Edits to a nanobody against the YcgF antirepressor

The target was the blue light- and temperature-regulated antirepressor YcgF from Vibrio, possibly only one domain of it.

Target sequence: MIRLLYYSKVSREMTMMDLKGILDVARKNNHQRGITGMLCFDNEYFLQILEGEPTTVSELFLIIGNDERHHDVTIMSVQSVEKRAFGEWNIGYAGSSEALQTQLAALMIDTFDPTVLNNKQAAALLYELSKTQTSL

Starting nanobody, numbered sequentially along the chain: QVQLQESGGGLVQAGGSLRLSCAASGSIVSFDSMGWYRQAPGKQRELVAVILLGRADYADSVKGRFTISRDNAKNTVYLQMDSLRPEDTAVYYCNAERYSGGFAEYWGQGTQVTVSS

Modelled complex:
């Protein structure tokens, strides 16, 4: 089983309809394909971990890389793993969220910018956001 | 448990207007996405309008005619539908989603909109 960590930059032409469609399709497809992980995003960046069978993750990543709604898709790490760190595939919004700001402070990170995070910081951020339950 | 209830549907002549409402009740949570889908007979359900992360957007088929808005105090989303056409005839469904703190998705039961020529 592999864990792939990547980031990408949102294309300036992405609409909220496009983003909603991406999130809906990704949630359904990842569940059906046994992909777990976490997608975190704001107005500028996607940052994601994908966990699953090597062939499945590789095929999904090629599809992601060909999507014109983002660019500069950059692999930060690929690891062979024995156990999943994520129970399901989750979604988190990173912009101006109190939950995000709490996790950034706890990890001693100044801002959500995947281009300046190291692999450990990015993975820890995604893991903690996937565990956060909004008290409602 | 969150419940979504649509209202405001009905029969209207082409060129007319309707305002749909969707009220959230129960254990109220903040939502990252609220929007409207519609499904005409024999067609797939399609996204019509959404407020995602505080920004509104629309399907091309309704731009300039429909306006989505949200009442922060009432946990209610509205769809103002103007210049209605017979092809807008469908069941309209309210949808709400939360992404922070784990994914959650909620749907209303739908409200019929019928536009006669």
């Amino acid at each position: 089983m592999i864990r792939l960590l990547y980031y990408s930059k949102v294309s300036r032409e992405m609409t909220m309809m496009d983003l909603k469609g991406i999130l809906d399709v990704a949630r359904k497809n990842n569940h059906q394909r046994g992909i777990t992980g976490m997608l975190c995003f704001d107005n500028e960046y996607f940052l994601q971990i994908l966990e699953g069978e090597p062939t499945t993750v590789s095929e999904l990543f090629l599809i992601i890389g060909n999507d014109e709604r983002h660019h500069d898709v950059t692999i930060m790490s690929v690891q062979s793993v024995e156990k999943r760190a994520f129970g399901e595939w989750n979604i988190g919004y990173a912009g101006s969220s109190e939950a995000l700001q709490t996790q950034l402070a706890a990890l001693m990170i100044d801002t959500f910018d995947p281009t300046v995070l190291n692999n450990k910081q990015a993975a820890a951020l995604l893991y903690e956001l996937s565990k956060t339950q909004t008290s409602l | 448990q969150v419940q979504l209830q649509e209202s405001g549907g009905g029969l209207v002549q082409a060129g007319g207007s309707l305002r749909l409402s969707c009220a959230a009740s129960g254990s109220i949570v903040s939502f990252d996405s609220m929007g409207w889908y519609r499904q005409a007979p024999g067609k797939q359900r399609e996204l019509v309008a959404v407020i995602l992360l505080g920004r509104a957007d629309y399907a091309d088929s309704v731009k300039g005619r429909f306006t989505i808005s949200r009442d922060n105090a009432k946990n209610t989303v509205y769809l103002q539908m103007d210049s209605l056409r017979p092809e807008d005839t469908a069941v309209y469904y309210c949808n709400a989603e939360r992404y922070s703190g784990g994914f959650a998705e909620y749907w209303g039961q739908g409200t019929q909109v019928t536009v006669s020529s």

Every structure and every binding outcome reported here was computed by a model; none was measured.

The first round combined p.Val50Ile and p.Leu52Ile in the second binding loop (CDR2) with p.Gly101Tyr in the third (CDR3). In the starting design, Val50 packed against the target's Met16, Leu52 lay over Met16, Leu19 and Lys20, and Gly101 only grazed Thr132, Gln133 and Thr134. What the three edits did to predicted binding was weaken it, by a wide margin. The model found no placement it could trust, so there were no new contacts to read. Isoleucine is as greasy as the residues it replaced, and the contacts do not show which edit did the harm. The starting design remained the running best.

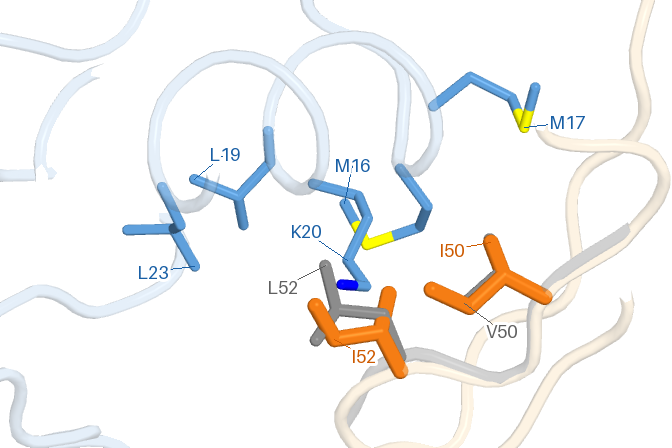
Close-up of p.Leu52Ile and p.Val50Ile laid onto the earlier design's pose, with old side chains gray, new ones orange and the target's Met16, Met17, Leu19, Lys20 and Leu23 blue. These views use one predicted model apiece and draw its polar contacts as dashes; some don't hold up in repeat predictions, and the text doesn't count them.

The second round made p.Arg55Val in CDR2 and p.Arg98Leu and p.Tyr99Glu in CDR3. Arg55 had packed on Met16 and hydrogen-bonded to Asn43, Arg98 had skimmed Thr134, and Tyr99 had nestled against Leu23 and Ile91. Seemingly, the variant's predicted affinity for the target, compared with that of the running best, was lower. Val55 kept Met16 but lost Asn43, Leu98 held nothing steadily, and Glu99 moved to Trp89 and Gly92 as the whole pose shifted. A likely factor is that a charged glutamate suits greasy Leu23 and Ile91 less well than an aromatic ring. The edits were dropped.

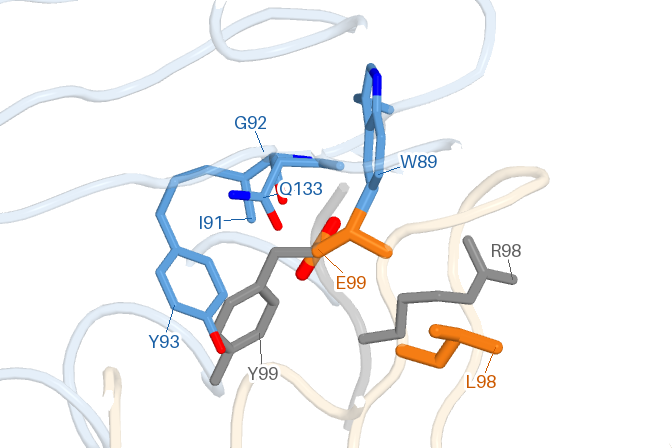
Close-up of p.Tyr99Glu and p.Arg98Leu, the old binder laid onto the new pose, with the target's Trp89, Ile91, Gly92, Tyr93 and Gln133.

The third round, again on the starting design, joined p.Ser33Asn in the first binding loop (CDR1) to p.Tyr99Arg and p.Ser100Gly in CDR3. Ser33 had brushed Lys20, Tyr99 had packed on Leu23 and Ile91, and Ser100 had lightly touched Ile91, Ser97 and Thr134. In our computational screen, the trio was predicted to leave binding about unchanged. Asn33 hydrogen-bonded to Lys20, Arg99 lay against Trp89, Gln133 and Leu136, and Gly100 made only glancing contacts. The pose shifted, and the binder's Glu97 gave up its salt bridge with Lys20, so gains and losses may have cancelled. The running best stayed as it was.

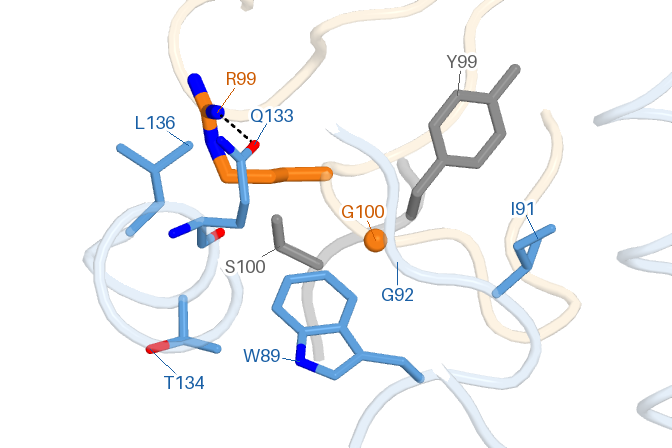
Close-up of p.Tyr99Arg and p.Ser100Gly, the old binder laid onto the new pose, with the target's Trp89, Ile91, Gly92, Gln133, Thr134 and Leu136.

The fourth round changed only CDR3: p.Ser100Ala, p.Gly101Arg and p.Phe103Asp. Ser100 and Gly101 had made only light contacts, the first with Ile91, Ser97 and Thr134, the second with Thr132, Gln133 and Thr134, while Phe103 had packed on Arg27. Introduce these edits and what you got was a predicted improvement in binding. Ala100 now packed on Trp89. Arg101 lay along Thr36, Arg84, Glu88 and Asn90 and paired backbone to backbone with Glu88, while Asp103 came near Arg27 and His31. The pose moved too, bringing the binder's Tyr37 and Val50 onto Lys20. Arginine's length and its charge opposite to Glu88 plausibly helped, despite nearby Arg84, but the three edits were not separated. All were carried forward.

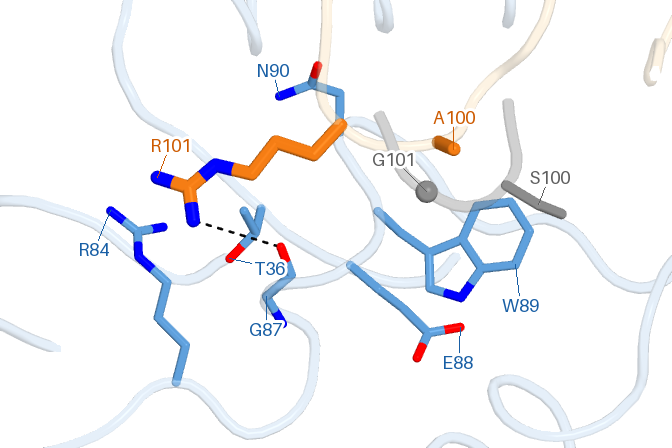
Close-up of p.Gly101Arg and p.Ser100Ala, the old binder laid onto the new pose, with the target's Thr36, Arg84, Gly87, Glu88, Trp89 and Asn90.

The fifth round tried p.Asp32Leu and p.Ser33Glu in CDR1 with p.Gly102Asn in CDR3. Asp32 had grazed Trp89, Thr134 and Leu136, Ser33 had hydrogen-bonded to Lys20, and Gly102 had used its backbone to hydrogen-bond to Asn90. So, the variant versus the running best: the variant was predicted to bind far more weakly. No dependable pose emerged. Glutamate's charge should in principle suit Lys20, so simple chemistry does not explain the result. The running best was kept.

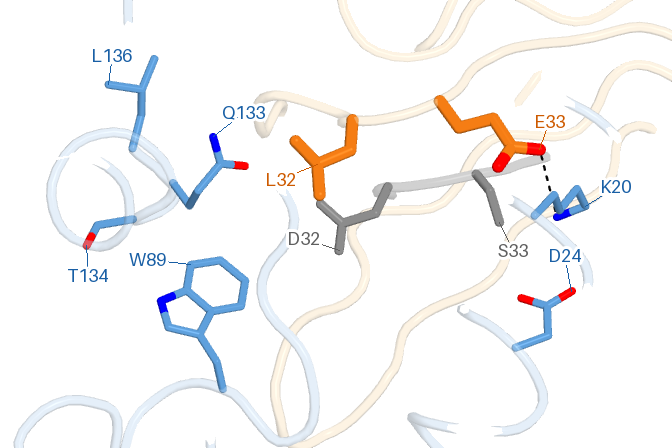
Close-up of p.Asp32Leu and p.Ser33Glu, with the target's Lys20, Asp24, Trp89, Gln133, Thr134 and Leu136.

The sixth round paired p.Asp32Gln in CDR1 with p.Leu53Tyr in CDR2. Asp32 had made the same slight contacts as before, and Leu53 had packed on Tyr93 and Thr134. What the pair did to predicted binding was strengthen it. Gln32 settled on Trp89, and Tyr53 stayed on Tyr93 while adding a hydrogen bond to Gln133. Elsewhere, the binder's Asp57 regained a hydrogen bond to the backbone of Met17, though Val50 left Met16 and Met17. Tyrosine offers both a ring and a hydroxyl, which probably suits this mixed patch, but the share due to each edit is unknown. Both joined the running best.

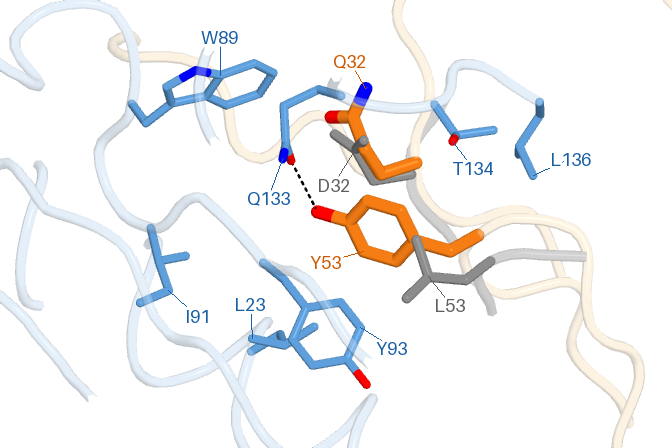
Close-up of p.Leu53Tyr and p.Asp32Gln, with the target's Leu23, Trp89, Ile91, Tyr93, Gln133, Thr134 and Leu136.

The seventh round made p.Leu52Phe in CDR2 and p.Arg101Tyr in CDR3. Leu52 had packed on Met16, Leu19, Lys20 and Leu23; Arg101 had covered Thr36, Arg84 and Asn90 and paired with the backbone of Glu88. Seemingly, the variant's predicted affinity, compared with that of the running best, was lower. Phe52 touched the same residues as leucine. Tyr101 kept Thr36 and the backbone pairing but no longer packed on Arg84 or Asn90, and the binder's Arg70 lost its hydrogen bond to the backbone of Leu136. Tyrosine's lack of positive charge near Glu88 may have mattered. Neither edit was kept.

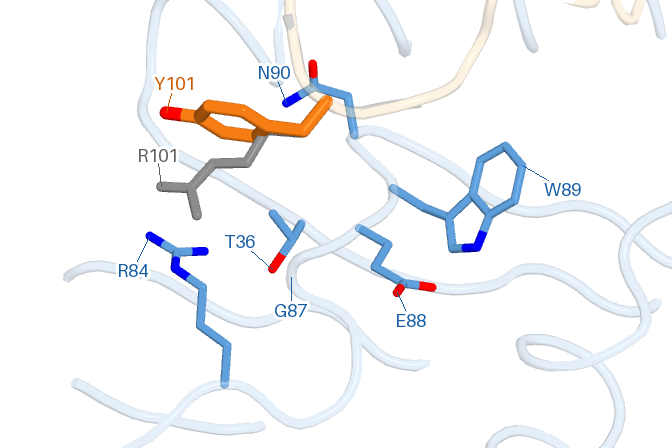
Close-up of p.Arg101Tyr, with the target's Thr36, Arg84, Gly87, Glu88, Trp89 and Asn90.

The eighth round combined p.Tyr53Leu in CDR2 with p.Arg101Ser in CDR3. Tyr53 had packed on Tyr93 and hydrogen-bonded to Gln133, and Arg101 had made the contacts just described. In our computational screen, the pair was predicted to weaken binding. Leu53 packed on Tyr93 and Ala94 without the bond to Gln133. Ser101 hydrogen-bonded to the backbone of Gly87 and kept the pairing with Glu88, but its packing was gone. The binder's Phe31 and Met34 also lost hold of Leu136. Both replacements gave up polar groups or reach, a reasonable though unproven cause. The running best stood.

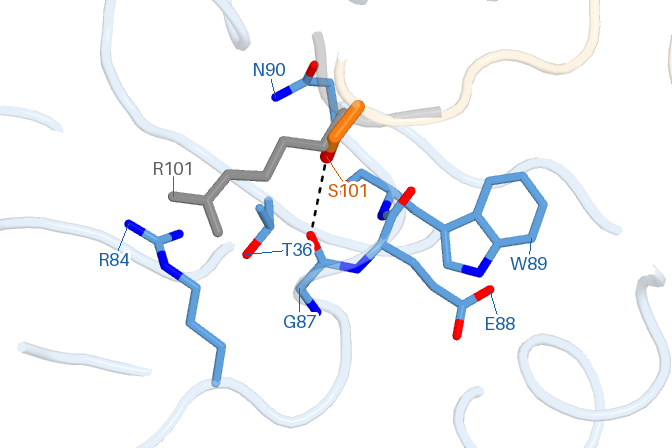
Close-up of p.Arg101Ser, with the target's Thr36, Arg84, Gly87, Glu88, Trp89 and Asn90.

The ninth round placed p.Phe31Lys in CDR1, p.Ile51Glu in CDR2 and p.Arg101Tyr in CDR3. Phe31 had paired backbone to backbone with Leu136, Ile51 had packed on that same leucine, and Arg101 had spanned Thr36, Arg84 and Asn90. Introduce these edits and what you got was a steep predicted decline in binding. The model could not place the variant reliably. Putting a charged glutamate where isoleucine had met greasy Leu136 is a likely contributor, though not an isolated one. The running best was unchanged.

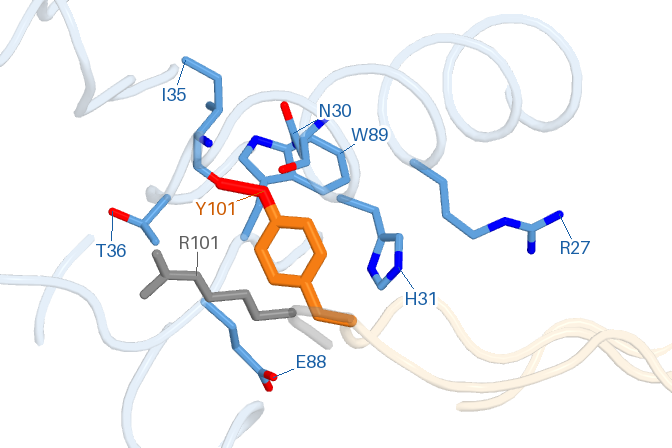
Close-up of p.Arg101Tyr, with the target's Arg27, Asn30, His31, Ile35, Thr36, Glu88 and Trp89.

The tenth round stayed in CDR3 with p.Glu97Asp, p.Tyr99Asn and p.Arg101Ser. Glu97 had formed a salt bridge with Arg27 while sitting close to like-charged Asp24. Tyr99 had packed on Leu23, Arg27 and Ile91, hydrogen-bonded to Asp24 and paired by backbone with Asn90 and Ile91. Arg101 was as before. So, the variant versus the running best: the variant was predicted to bind far more weakly. Asp97 bridged both Lys20 and Arg27, but Asn99 kept only a backbone hydrogen bond to Arg27, and Ser101 merely skimmed Arg27 and Glu88. Small, polar asparagine probably could not replace the tyrosine ring. The edits were discarded.

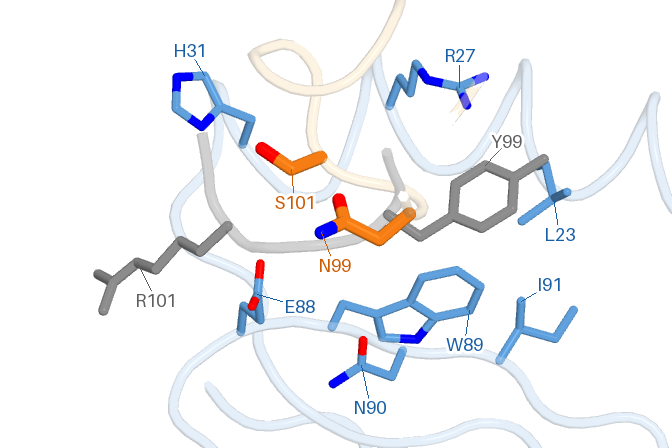
Close-up of p.Tyr99Asn and p.Arg101Ser, with the target's Leu23, Arg27, His31, Glu88, Trp89, Asn90 and Ile91.

The eleventh round tested p.Asp57His in CDR2 and p.Tyr99Phe in CDR3. Asp57 had packed on Met16 and Met17 and hydrogen-bonded to their backbones; Tyr99 had the contacts given above. What the pair did to predicted binding was weaken it greatly. His57 kept only packing on Met16. Phe99 still packed on Leu23, Arg27 and Ile91 but lost the hydrogen bond to Asp24 and the backbone pairing with Ile91. Phenylalanine lacks tyrosine's hydroxyl, so the ring alone may not suffice, although His57 could equally be responsible. The running best held.

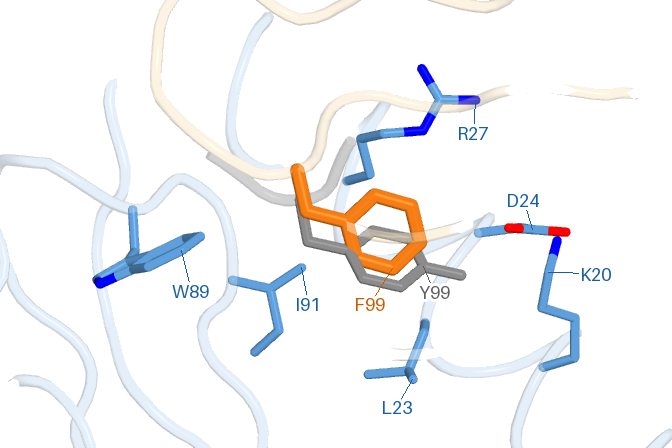
Close-up of p.Tyr99Phe, with the target's Lys20, Leu23, Asp24, Arg27, Trp89 and Ile91.

The twelfth round made p.Tyr53Phe in CDR2 and p.Tyr99Asn in CDR3. Tyr53 had been on Tyr93 with a hydrogen bond to Gln133, and Tyr99 had bridged the Leu23, Asp24 and Ile91 area. Seemingly, the variant's predicted affinity, compared with that of the running best, was far lower. Phe53 packed on Leu23 and Tyr93 without reaching Gln133, while Asn99 retreated to Trp89. Phe31 and Met34 of the binder let go of Leu136. Both edits removed a tyrosine hydroxyl, and one also removed a ring, which fits the loss. Nothing was carried forward.

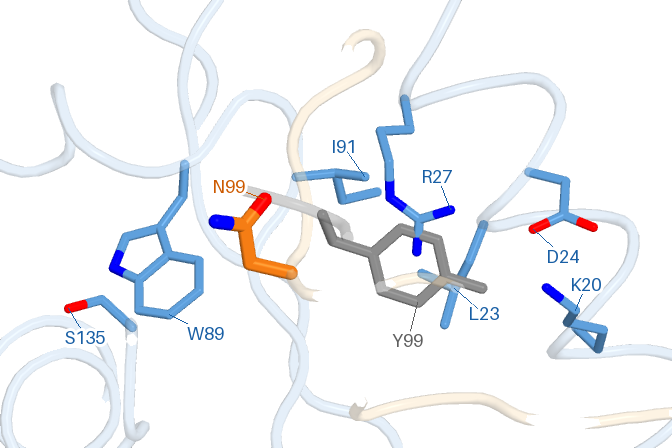
Close-up of p.Tyr99Asn, with the target's Lys20, Leu23, Asp24, Arg27, Trp89, Ile91 and Ser135.

The thirteenth round brought together p.Tyr53Glu and p.Tyr58Ala in CDR2 and p.Arg98Glu in CDR3. Tyr53 had its usual contacts with Tyr93 and Gln133, Tyr58 had just reached Met17, and Arg98 had brushed Arg27. In our computational screen, the trio was predicted to weaken binding severely. Glu53 stayed on Tyr93 and hydrogen-bonded to the backbone of Gly95, Ala58 still grazed Met17, and Glu98 found no lasting partner. Glutamate has no ring to set against Tyr93, a possible reason for the drop. The running best remained.

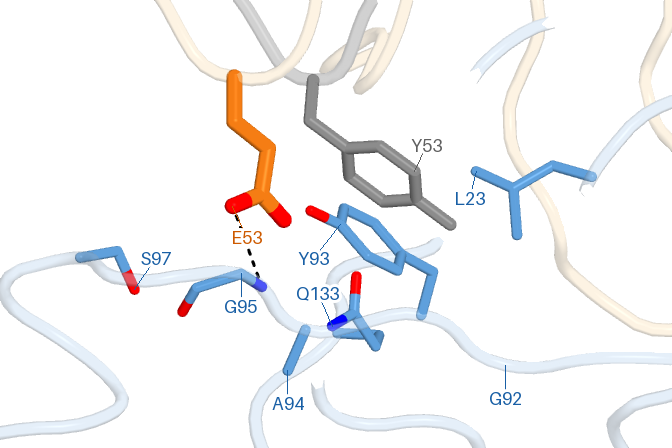
Close-up of p.Tyr53Glu, with the target's Leu23, Gly92, Tyr93, Ala94, Gly95, Ser97 and Gln133.

The fourteenth round combined p.Val29Ser in CDR1 with p.Arg98Ser and p.Glu105His in CDR3. Val29 had hydrogen-bonded through its backbone to Ser135, Arg98 had lightly touched Arg27, and Glu105 had formed salt bridges with Arg27 and Lys28. Introduce these edits and what you got was a predicted improvement in binding. Ser29 kept the backbone bond, Ser98 still touched Arg27 lightly, and His105 packed on Arg27 without the salt bridges. Asp103 of the binder now bridged Arg27, and Gly102 added a backbone hydrogen bond to His31. Removing positive Arg98 from beside Arg27 may have eased repulsion, but no edit was tested alone. All three entered the running best.

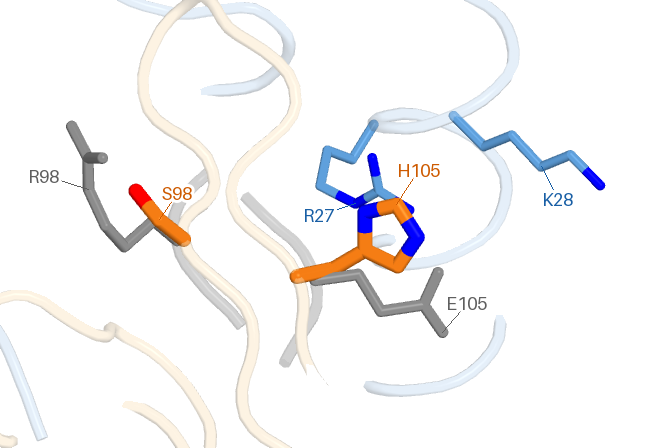
Close-up of p.Glu105His and p.Arg98Ser, with the target's Arg27 and Lys28.

The fifteenth round tried p.Gln32Asp in CDR1 with p.Glu97Asp and p.Ala100Ser in CDR3. Gln32 and Ala100 had both packed on Trp89, and Glu97 had bridged Arg27 near Asp24. So, the variant versus the running best: the variant was predicted to bind far more weakly. Asp32 left Trp89 and only grazed Ser135 and Leu136, Asp97 bridged Lys20 and Arg27, and Ser100 stayed on Trp89. The binder's Tyr37 and Val50 came off Lys20. The lost contact with Trp89 may have contributed, but the contacts do not fully account for so large a fall. The running best was retained.

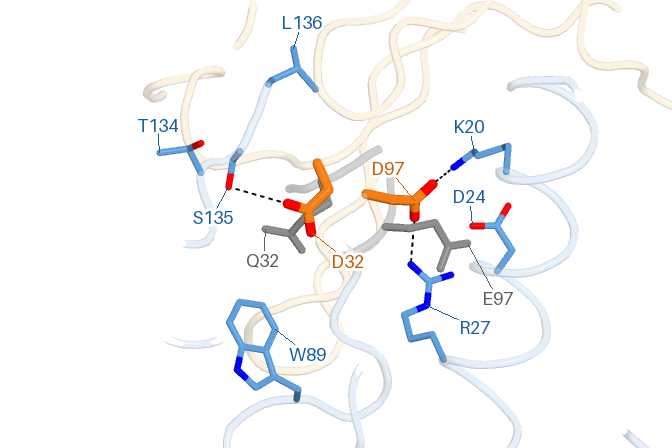
Close-up of p.Glu97Asp and p.Gln32Asp, with the target's Lys20, Asp24, Arg27, Trp89, Thr134, Ser135 and Leu136.

The sixteenth round made p.Asp57Asn in CDR2 and p.Tyr99His and p.Gly102His in CDR3. Asp57 had held the backbones of Met16 and Met17. Tyr99 had packed on Leu23, Asp24, Arg27, Trp89 and Ile91 and hydrogen-bonded to Asp24, and Gly102 had used its backbone to bond to His31 and Asn90. What the trio did to predicted binding was weaken it drastically. No credible pose was returned. Histidine is smaller and more polar than tyrosine, so it may fill the greasy part of this site poorly. The running best did not change.

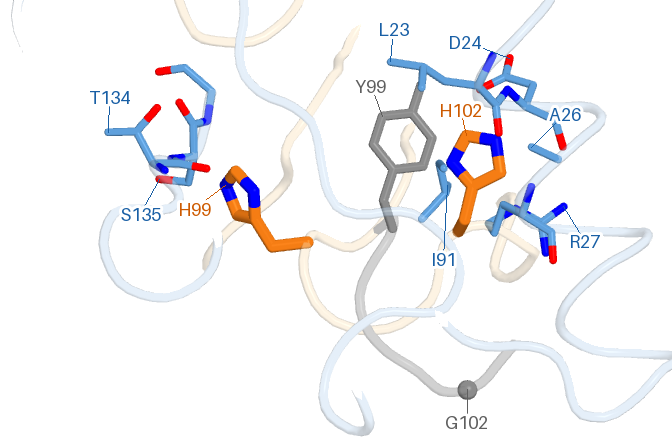
Close-up of p.Tyr99His and p.Gly102His laid onto the earlier design's pose, with the target's Leu23, Asp24, Ala26, Arg27, Ile91, Thr134, Ser135 and Leu136.

The seventeenth round paired p.Tyr53Arg with p.Asp57Asn, both in CDR2. Tyr53 had packed on Tyr93 and Thr134 and hydrogen-bonded to Gln133, and Asp57 had kept its hold on Met16 and Met17. Seemingly, the variant's predicted affinity, compared with that of the running best, was much lower. Again the model gave no pose worth trusting. Arginine lacks the aromatic ring that had faced Tyr93, one possible cause, but the loss of charge at position 57 cannot be excluded. Both edits were set aside.

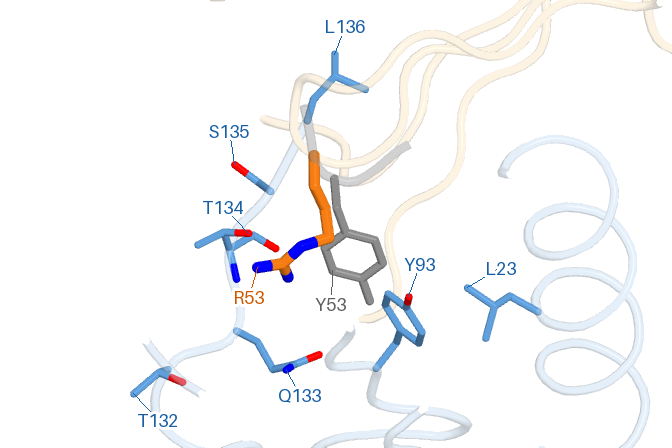
Close-up of p.Tyr53Arg laid onto the earlier design's pose, with the target's Leu23, Tyr93, Thr132, Gln133, Thr134, Ser135 and Leu136.

The eighteenth round joined p.Gln32Leu in CDR1 to p.Tyr99Met in CDR3. Gln32 had packed on Trp89, and Tyr99 had its broad contacts around Leu23, Asp24 and Ile91. In our computational screen, the pair was predicted to weaken binding by a large margin. Leu32 made only passing contacts, and Met99 packed on Trp89 and Gln133 instead. The binder's Ser33, Tyr37 and Asn95 all lost Lys20. Methionine is greasy but has neither ring nor hydroxyl, which probably cost the Tyr99 site. The edits were rejected.

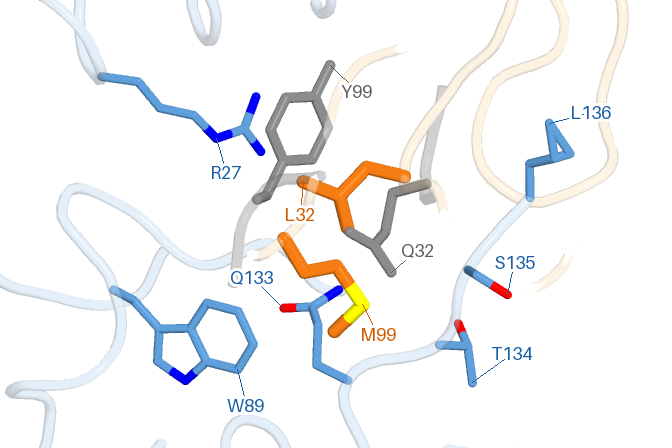
Close-up of p.Tyr99Met and p.Gln32Leu, the old binder laid onto the new pose, with the target's Arg27, Trp89, Gln133, Thr134, Ser135 and Leu136.

The best design overall was the one from the fourteenth round, predicted to bind far better than the starting nanobody.

Final sequence: QVQLQESGGGLVQAGGSLRLSCAASGSISSFQSMGWYRQAPGKQRELVAVILYGRADYADSVKGRFTISRDNAKNTVYLQMDSLRPEDTAVYYCNAESYARGDAHYWGQGTQVTVSS

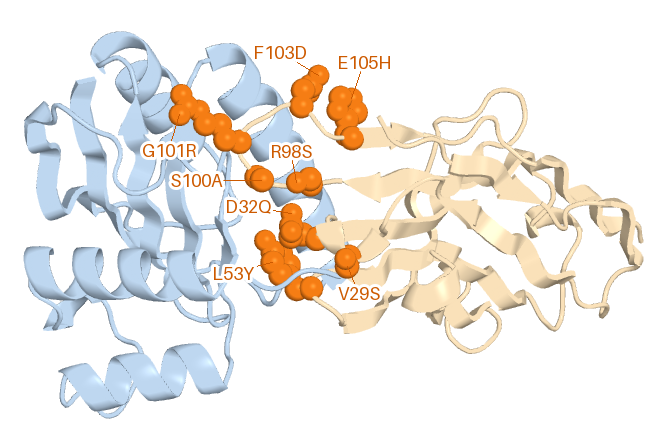
The whole final complex, target pale blue and binder pale orange, with the side chains that differ from the start as orange spheres.

Taken together, the predictions favor a binder that meets this target with two well-placed tyrosines. At position 99, tyrosine combined packing on Leu23 and Ile91 with a hydrogen bond to Asp24. Arginine there was about neutral in the starting design, whereas glutamate, asparagine, phenylalanine, histidine and methionine all appeared in weaker variants. At position 53, tyrosine suited Tyr93 and Gln133; leucine, phenylalanine, glutamate and arginine all came with losses. Position 101 favored a long, positive arginine near Glu88 over tyrosine or serine.

The predictions also favor aspartate at 57, holding the backbones of Met16 and Met17, and glutamate at 97, bridging Arg27; even the close substitutes asparagine and aspartate appeared only in much weaker variants. Glutamine at 32 and alanine at 100 suited Trp89, and greasy residues at 50, 51 and 52 suited Met16, Met17, Lys20's flank and Leu136. Near Arg27, aspartate at 103 and histidine at 105 belonged to improved designs. What to avoid, on this evidence, is a charge at 51 facing Leu136, or trading either tyrosine for a residue lacking its ring or hydroxyl. Because every round changed several residues at once, these remain preferences for whole combinations, not proven effects of single edits.